# Substitutions in an antibody Fv against a Massilia DUF4936 protein

The target is a DUF4936 family protein from Massilia. Its site is largely helical, with an alanine-rich patch, two glutamates and a group of larger hydrophobic side chains.

Target sequence: MFDLYVYYKVRDENADALEMYLRIMQAEVGAATGVYGEIRHRPESKDGLRTWMEIYPGAGEGFEAALKAAVQEAGILPLIEDARHAEVFVEPEPCA

Starting Fv: VH: EVKLVESGGGLVKPGGSLKLSCAASGFDIEGRRMSWVRQTPEKRLEWVVSIYLLDKPGYLDSVKGRFTVSRDNARNILYLQMTSLRSEDTAMYFCARITRNFVNPDPGMNVWGAGTSVTVSS VL: DVLMTQTPLSLPVSLGDQASISCRSSQTLLQINGYNFLDWFLQKPGQSPKLLIYKASDRASGVPDRFSGSGSGTDFTLKISRVEAEDLGVYYCFQMQILSLTFGGGTKLEIK

The predicted pose of the binder on its target:
Amino acid sequence: MFDLYVYYKVRDENADALEMYLRIMQAEVGAATGVYGEIRHRPESKDGLRTWMEIYPGAGEGFEAALKAAVQEAGILPLIEDARHAEVFVEPEPCA
Amino acid sequence: EVKLVESGGGLVKPGGSLKLSCAASGFDIEGRRMSWVRQTPEKRLEWVVSIYLLDKPGYLDSVKGRFTVSRDNARNILYLQMTSLRSEDTAMYFCARITRNFVNPDPGMNVWGAGTSVTVSS
Amino acid sequence: DVLMTQTPLSLPVSLGDQASISCRSSQTLLQINGYNFLDWFLQKPGQSPKLLIYKASDRASGVPDRFSGSGSGTDFTLKISRVEAEDLGVYYCFQMQILSLTFGGGTKLEIK
Repeated sequence: MFDLYVYYKVRDENADALEMYLRIMQAEVGAATGVYGEIRHRPESKDGLRTWMEIYPGAGEGFEAALKAAVQEAGILPLIEDARHAEVFVEPEPCA
Repeated sequence: EVKLVESGGGLVKPGGSLKLSCAASGFDIEGRRMSWVRQTPEKRLEWVVSIYLLDKPGYLDSVKGRFTVSRDNARNILYLQMTSLRSEDTAMYFCARITRNFVNPDPGMNVWGAGTSVTVSS
Repeated sequence: DVLMTQTPLSLPVSLGDQASISCRSSQTLLQINGYNFLDWFLQKPGQSPKLLIYKASDRASGVPDRFSGSGSGTDFTLKISRVEAEDLGVYYCFQMQILSLTFGGGTKLEIK
């Protein structure tokens, strides 16, 4: 089990369209995997670009493959300025 | 060229079984949303089932427990196993790739086969 | 489930006429971002359904501009400004939510 963070840049003119597709995609992924994603972005935009973050807490085996398929089916990649950057986080050593 | 070809329809008595096949070409079905849609003799379209992420299907309530969707990704074939057939299951069955249409959908994002006919009659 | 009601069920026209088809959903199709996920399909005689309009008002590739979609929420309309012979067939409205995919009952556009 791990937490998956995915971030990228989004042009301001694509923000509304991306949010719509991303929420629909995350709901479908949640229904299939039990992992319900969240969306955050930085409070400021620079040169018409804003950093977005998708957050997937408690992801398990097969989640990244399912997310990749969902991203392709949702058609969101043209709305993203660059590649999606993924970072994996785990809980620190448990105390018990 | 994106193409879907259904087969396996026919005449069957109530309570019987049929297995429909849908051969896909021009794209890989693995990981993609695939659906069966039926058209009744009254020309009403009725969504039957979709299979998508992790091959988890969503079924029309009236077919749950009687119909099973599956796919063979290596052969690029979608299946519909139908059991306990009833007269109301009489329809033309289409295999379809139906997606959320956002921007300039490609021809391969909204593709239907020609259908295979299923008649359930005593 | 979301019920989709189309009217009329049959629409006889002469070539060159305007035609108008109504679709009403039992639940709103308006998303929080302002888009309506309502599609229109055309099934020509002897063919399978093909996408005509998506997001209530956007024409699919290759669809002539005599086709226009409008409406929001629960009430939607497809209009054909000058009917041509190639426009004849059955029109269906369609919605897709996560657990619900439904078609309208169909409208047969036919020559008087």

Binder residues are marked HC (heavy chain) or LC (light chain) and numbered sequentially along each chain; unmarked residues belong to the target. All structures and outcomes are computed predictions, with no laboratory measurement behind them. Each design modifies the best so far, called the working design.

## HC L54E + LC Q31L

HC L54 rests against target T33 and A66, while LC Q31 has no steady contact. Once both are substituted, the binder is predicted to grip far more loosely than the starting Fv. No reliable pose emerges; a charge at HC 54 may suit this largely nonpolar patch poorly.

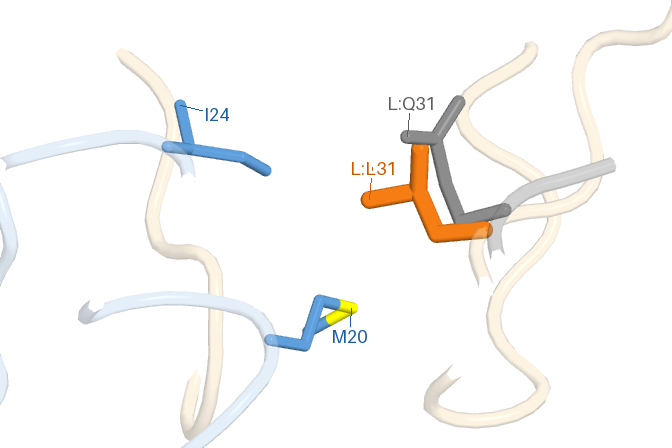
LC Q31L overlaid on the earlier pose, with the old side chain gray, the new one orange and target M20 and I24 blue. Throughout, dashed lines are the polar contacts of just the one model drawn; some don't hold up in repeat predictions, and the text doesn't count them.

## HC Y52S + HC F102N

HC Y52 contacts E28 and E73; HC F102 contacts A17, M20, Y21 and L79. Carrying both substitutions, the binder forms a much weaker predicted interaction. It cannot be placed confidently, perhaps because two aromatic surfaces disappear together.

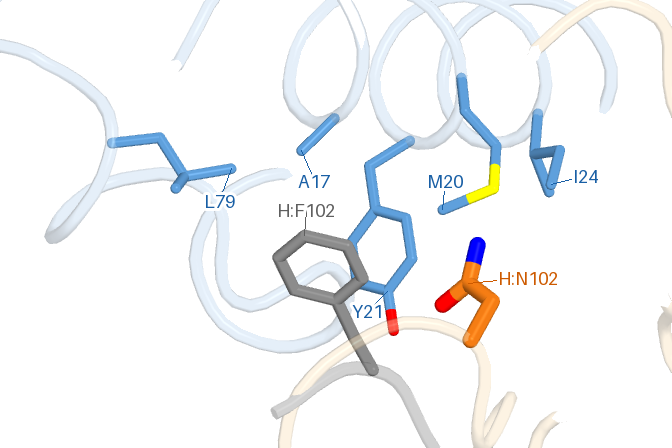
HC F102N overlaid on the earlier pose, beside target A17, M20, Y21 and L79.

## HC Y52W + HC N104E

HC Y52 lies against E28 and E73, whereas HC N104 has no steady partner. The pair merits attention because it improves predicted binding, and it enters the working design. HC W52 keeps both contacts and adds A70, and HC R33 gains a salt bridge to E73. HC E104 makes no steady contact, so the larger ring is the likelier cause, though it is not tested alone.

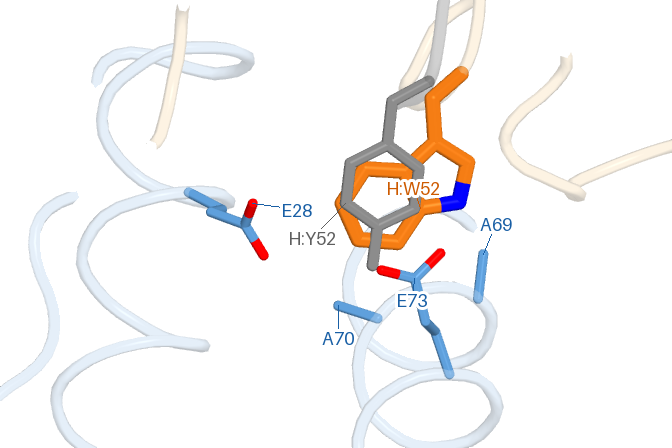
HC Y52W beside target E28, A69, A70 and E73.

## HC V103P + LC Q31Y

In the new working design, HC V103 touches Y21 and LC Q31 touches M20. The predicted effect of replacing them is a sharp reduction in binding. HC P103 only grazes G75, LC Y31 lacks steady contact, and HC F102 loses its backbone hydrogen bond to Y21. Proline may distort CDR-H3.

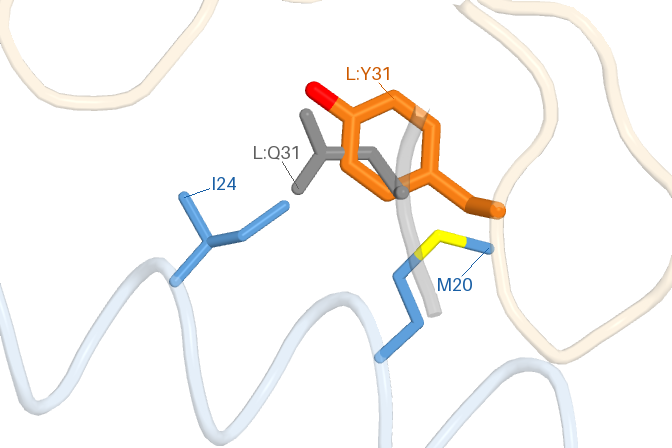
LC Q31Y beside target M20 and I24.

## HC R100Y + LC Y35K

HC R100 lies along I24 and forms a salt bridge with E28; LC Y35 contacts M20. This variant should bind far less tightly, according to the prediction. Its pose is uncertain, but tyrosine cannot preserve the salt bridge, and lysine probably suits M20 poorly.

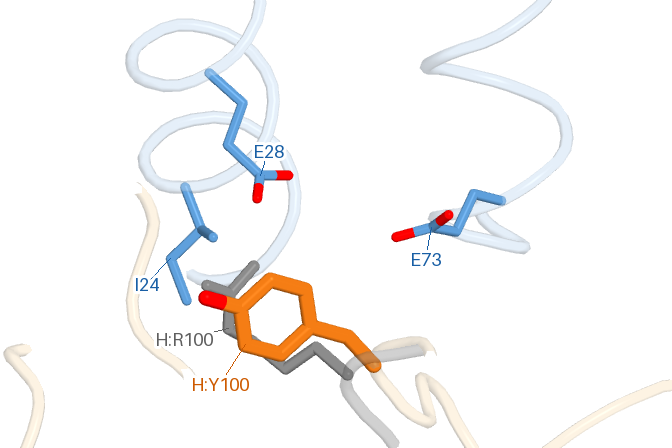
HC R100Y overlaid on the earlier pose, beside target I24, E28 and E73.

## HC K56M + HC F102Y + LC N33R + LC I98L

HC K56 hydrogen-bonds to the A32 backbone, and HC F102 contacts Y21, I24 and A74. LC N33 touches M20, and LC I98 meets E28 and A31. With these substitutions, the modelled hold loosens greatly. LC R33 forms salt bridges with D16 and E19, and LC L98 adds A27, but the pose shifts. HC M56 loses the hydrogen bond and HC Y102 keeps only a backbone bond to Y21, so the losses apparently outweigh the gains.

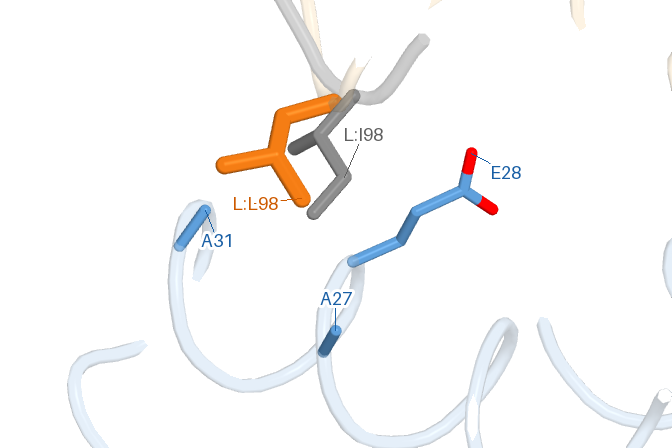
LC I98L beside target A27, E28 and A31.

## HC L54M + HC G58Y + HC F102P + LC N33G

HC L54 covers T33, G62 and A66, and HC G58 has no steady contact. HC F102 meets Y21, I24 and A74, and LC N33 meets M20. Once all four are replaced, the binder is expected to grip more tightly, and it becomes the working design.

HC M54 covers the same patch, HC Y58 and HC K56 hydrogen-bond to the A31 backbone, and HC R97 pairs with E73. These gains may offset the contacts that HC P102 and LC G33 give up, although no single substitution can be credited.

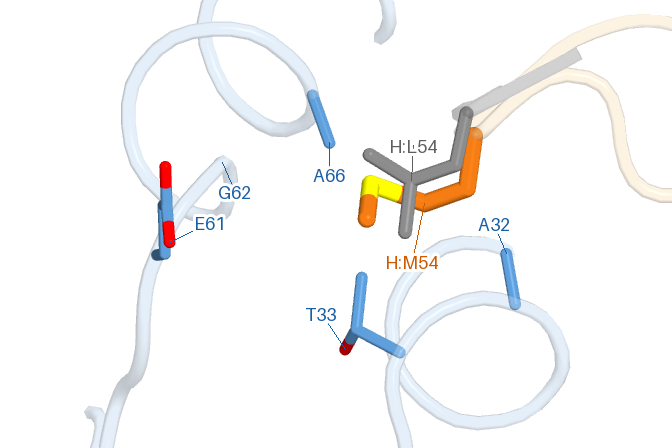
HC L54M beside target A32, T33, G62 and A66.

## HC L53A + HC V103P

HC L53 sits among V29, A32, A66, A69 and A70; HC V103 now lacks steady contact. With both replaced, the computed interaction is much weaker. HC P103 reaches Y21, G75 and L79, but HC A53 only brushes A32 and A66, probably leaving the hydrophobic patch underfilled.

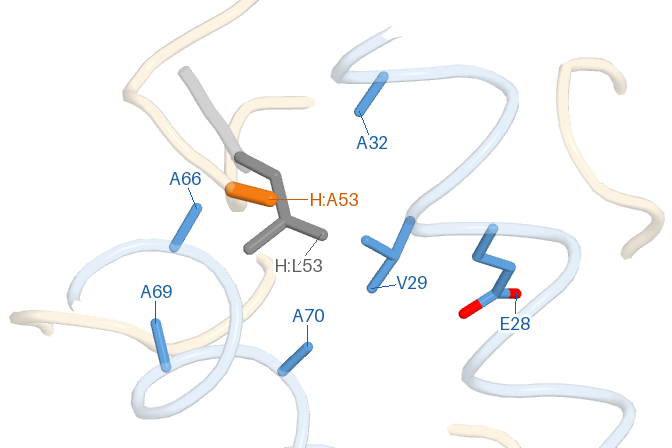
HC L53A beside target V29, A32, A66, A69 and A70.

## HC G31L + LC F37V

HC G31 grazes A69, and LC F37 rests on I24. This pair severely impairs predicted binding. HC L31 gains little, LC V37 loses I24, and the HC R97 salt bridge to E73 disappears. Valine may be too short to replace the ring.

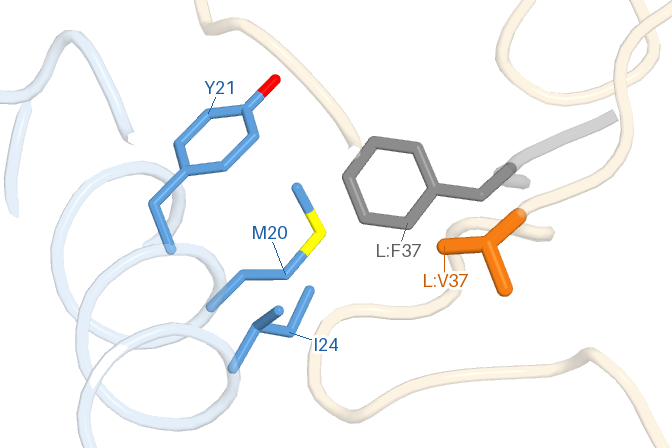
LC F37V beside target M20, Y21 and I24.

## HC R33Q + HC L53P

HC R33 forms salt bridges with E28 and E73, and HC L53 fills the alanine-rich patch. The computed effect is a large drop in binding. No dependable pose results; both the lost charge and proline's backbone constraint could contribute.

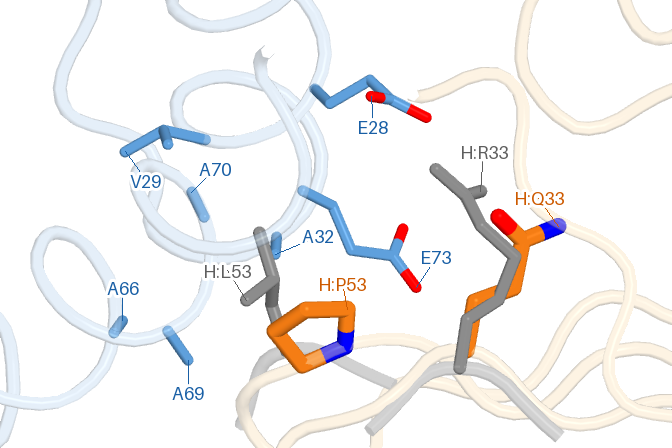
HC R33Q + HC L53P overlaid on the earlier pose, beside target E28, V29, A70 and E73.

## HC L53F + HC Y58L + HC T99V + LC G33W

HC L53 occupies the alanine-rich patch, HC Y58 bonds to the A31 backbone, HC T99 touches E73, and LC G33 has no steady partner. This variant is expected to bind much less tightly. Its placement is unresolved, so crowding by the new rings is only a possibility.

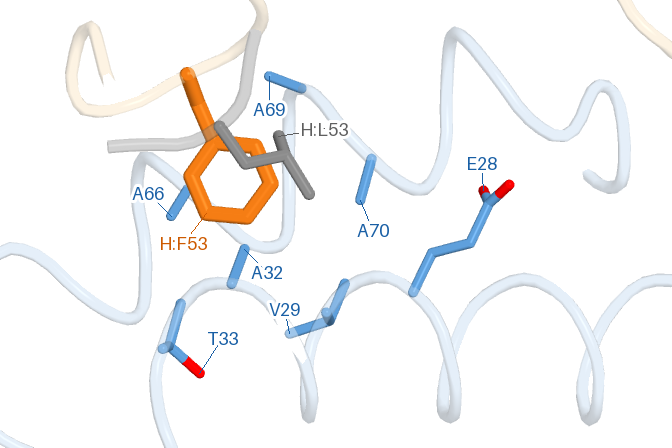
HC L53F beside target V29, A32, A66, A69 and A70.

## LC G33S + LC F37Y

LC G33 lacks steady contact, while LC F37 leans on I24. With this pair, the predicted hold loosens markedly. LC S33 skims M20 and Y21, LC Y37 only grazes Y21, and LC K55 loses its hydrogen bond to Y21. The added ring hydroxyl may fit this hydrophobic surface badly.

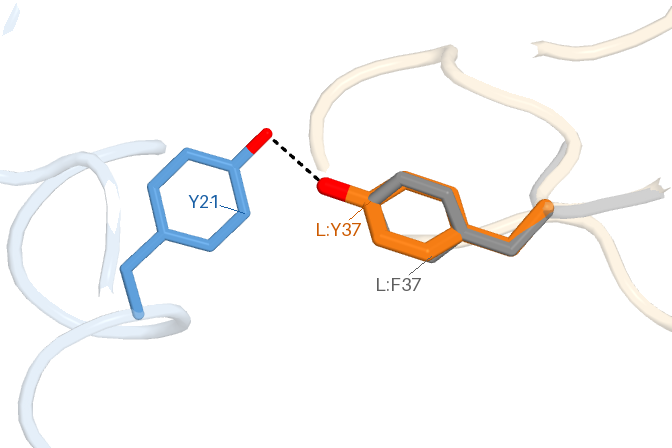
LC F37Y beside target Y21, with the old binder overlaid on the new pose.

## HC G31F + HC W52F + LC Y35R + LC F37V

HC G31 grazes A69, HC W52 contacts A70 and E73, LC Y35 contacts M20, and LC F37 contacts I24. Carrying all four substitutions, the binder forms a far weaker modelled interaction. It has no reliable pose, plausibly because three aromatic contacts change at once.

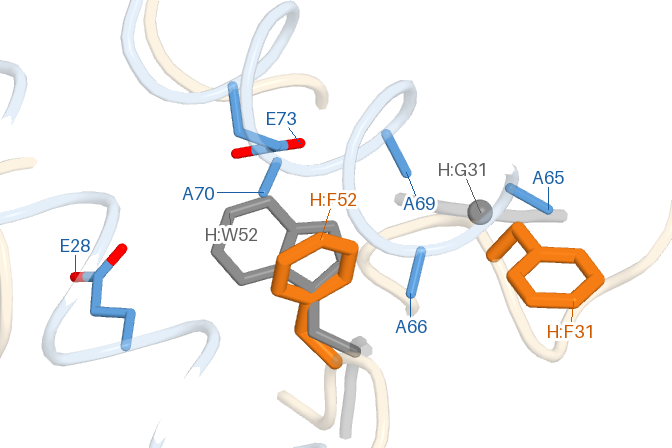
HC G31F + HC W52F beside target E28, A69, A70 and E73.

## HC L53A + HC R100P + HC G108D + LC I32S

HC L53 fills the alanine-rich patch, and HC R100 engages I24 and E28. HC G108 has no steady contact, and LC I32 brushes M20. This set greatly impairs predicted binding. The pose is uncertain, but removal of the leucine and arginine is a likely cause.

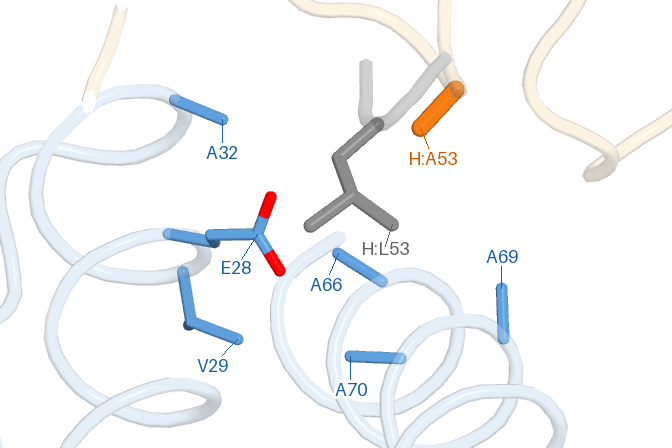
HC L53A overlaid on the earlier pose, beside target V29, A32, A66 and A70.

## HC G31F + HC L53M

HC G31 skims A69, at the patch that HC L53 occupies. The modelled effect of the pair is a steep reduction in binding. No trustworthy pose shows why; methionine may fit less well than branched leucine, or HC 31 may need glycine.

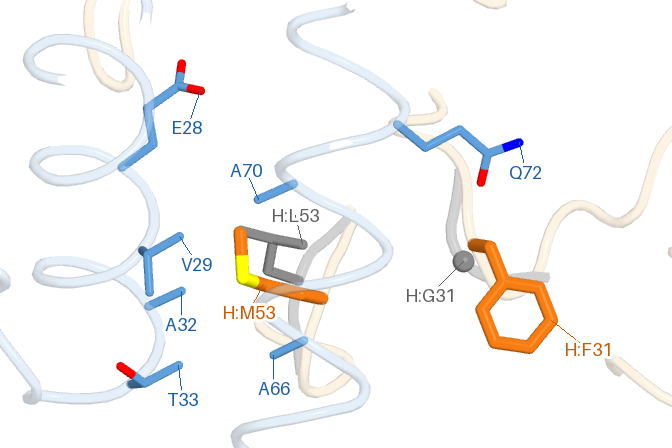
HC G31F + HC L53M beside target V29, A32, A66, A70 and Q72.

## HC M54D + LC Q31F

HC M54 covers T33, G62 and A66; LC Q31 touches M20 and I24. This variant is predicted to bind far less tightly. LC F31 meets R23 and I24, but HC D54 disengages and HC K56 loses A31 and A32. As with glutamate earlier, an acid seems ill-suited to HC 54, although both designs also replace LC Q31.

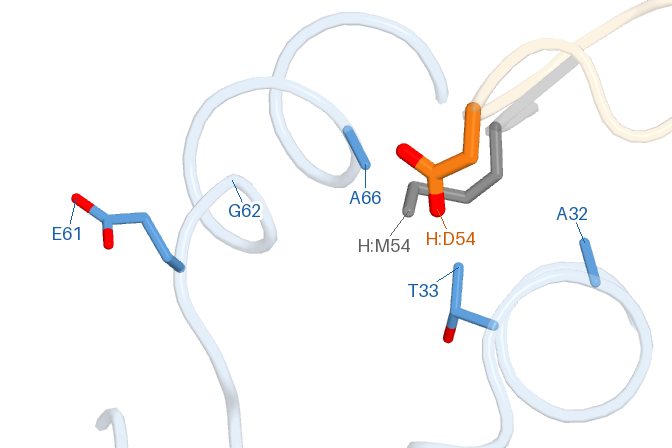
HC M54D beside target T33, E61, G62 and A66.

## LC I32S + LC Q97G

LC I32 brushes M20, and LC Q97 has no steady contact. With both substitutions, the predicted hold tightens, and they are kept. LC S32 still only brushes M20 and LC G97 gains no partner, while LC F37 adds Y21. Contacts at the substituted positions do not explain the gain.

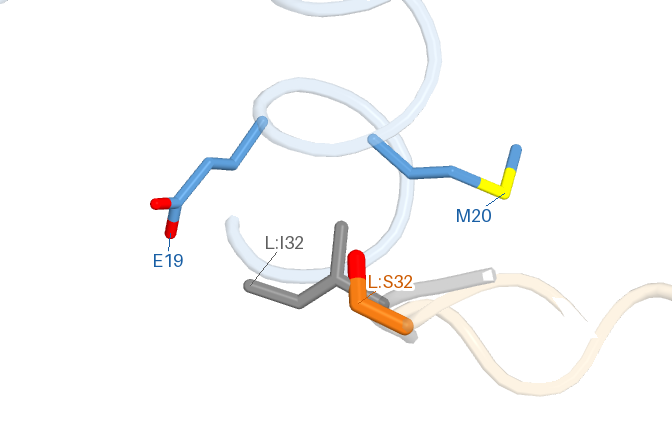
LC I32S beside target E19 and M20.

## The resulting Fv and what the target favors

The best design carries HC Y52W + L54M + G58Y + F102P + N104E and LC I32S + N33G + Q97G. Its predicted binding is far better than that of the starting Fv.

Final Fv: VH: EVKLVESGGGLVKPGGSLKLSCAASGFDIEGRRMSWVRQTPEKRLEWVVSIWLMDKPYYLDSVKGRFTVSRDNARNILYLQMTSLRSEDTAMYFCARITRNPVEPDPGMNVWGAGTSVTVSS VL: DVLMTQTPLSLPVSLGDQASISCRSSQTLLQSGGYNFLDWFLQKPGQSPKLLIYKASDRASGVPDRFSGSGSGTDFTLKISRVEAEDLGVYYCFQMGILSLTFGGGTKLEIK

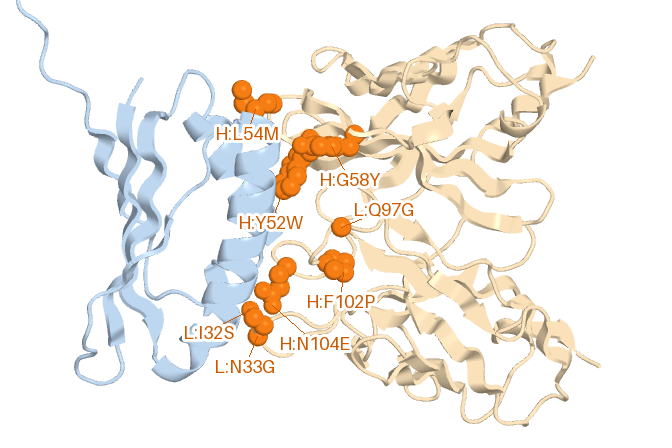
The final complex, with the target pale blue, the binder pale orange and side chains that differ from the start as orange spheres.

Because substitutions always come in groups, preferences at single positions are inferences. The predictions favor a hydrophobic CDR-H2 over the alanine-rich patch: tryptophan at HC 52, leucine at HC 53, and methionine or leucine at HC 54. Alongside, HC K56 and HC Y58 supply hydrogen bonds to the A31 backbone. Arginines at HC 33, HC 97 and HC 100 complement target E28 and E73, while LC Q31 and the aromatic LC Y35 and LC F37 cover the surface formed by M20, Y21 and I24. An aromatic side chain at HC 102 appears dispensable.

The predictions disfavor designs that replace HC L53, put an acid at HC 54, add bulk at HC 31 or place proline at HC 103. They also disfavor those that remove HC R33 or HC R100, or that alter LC Q31, LC Y35 or LC F37.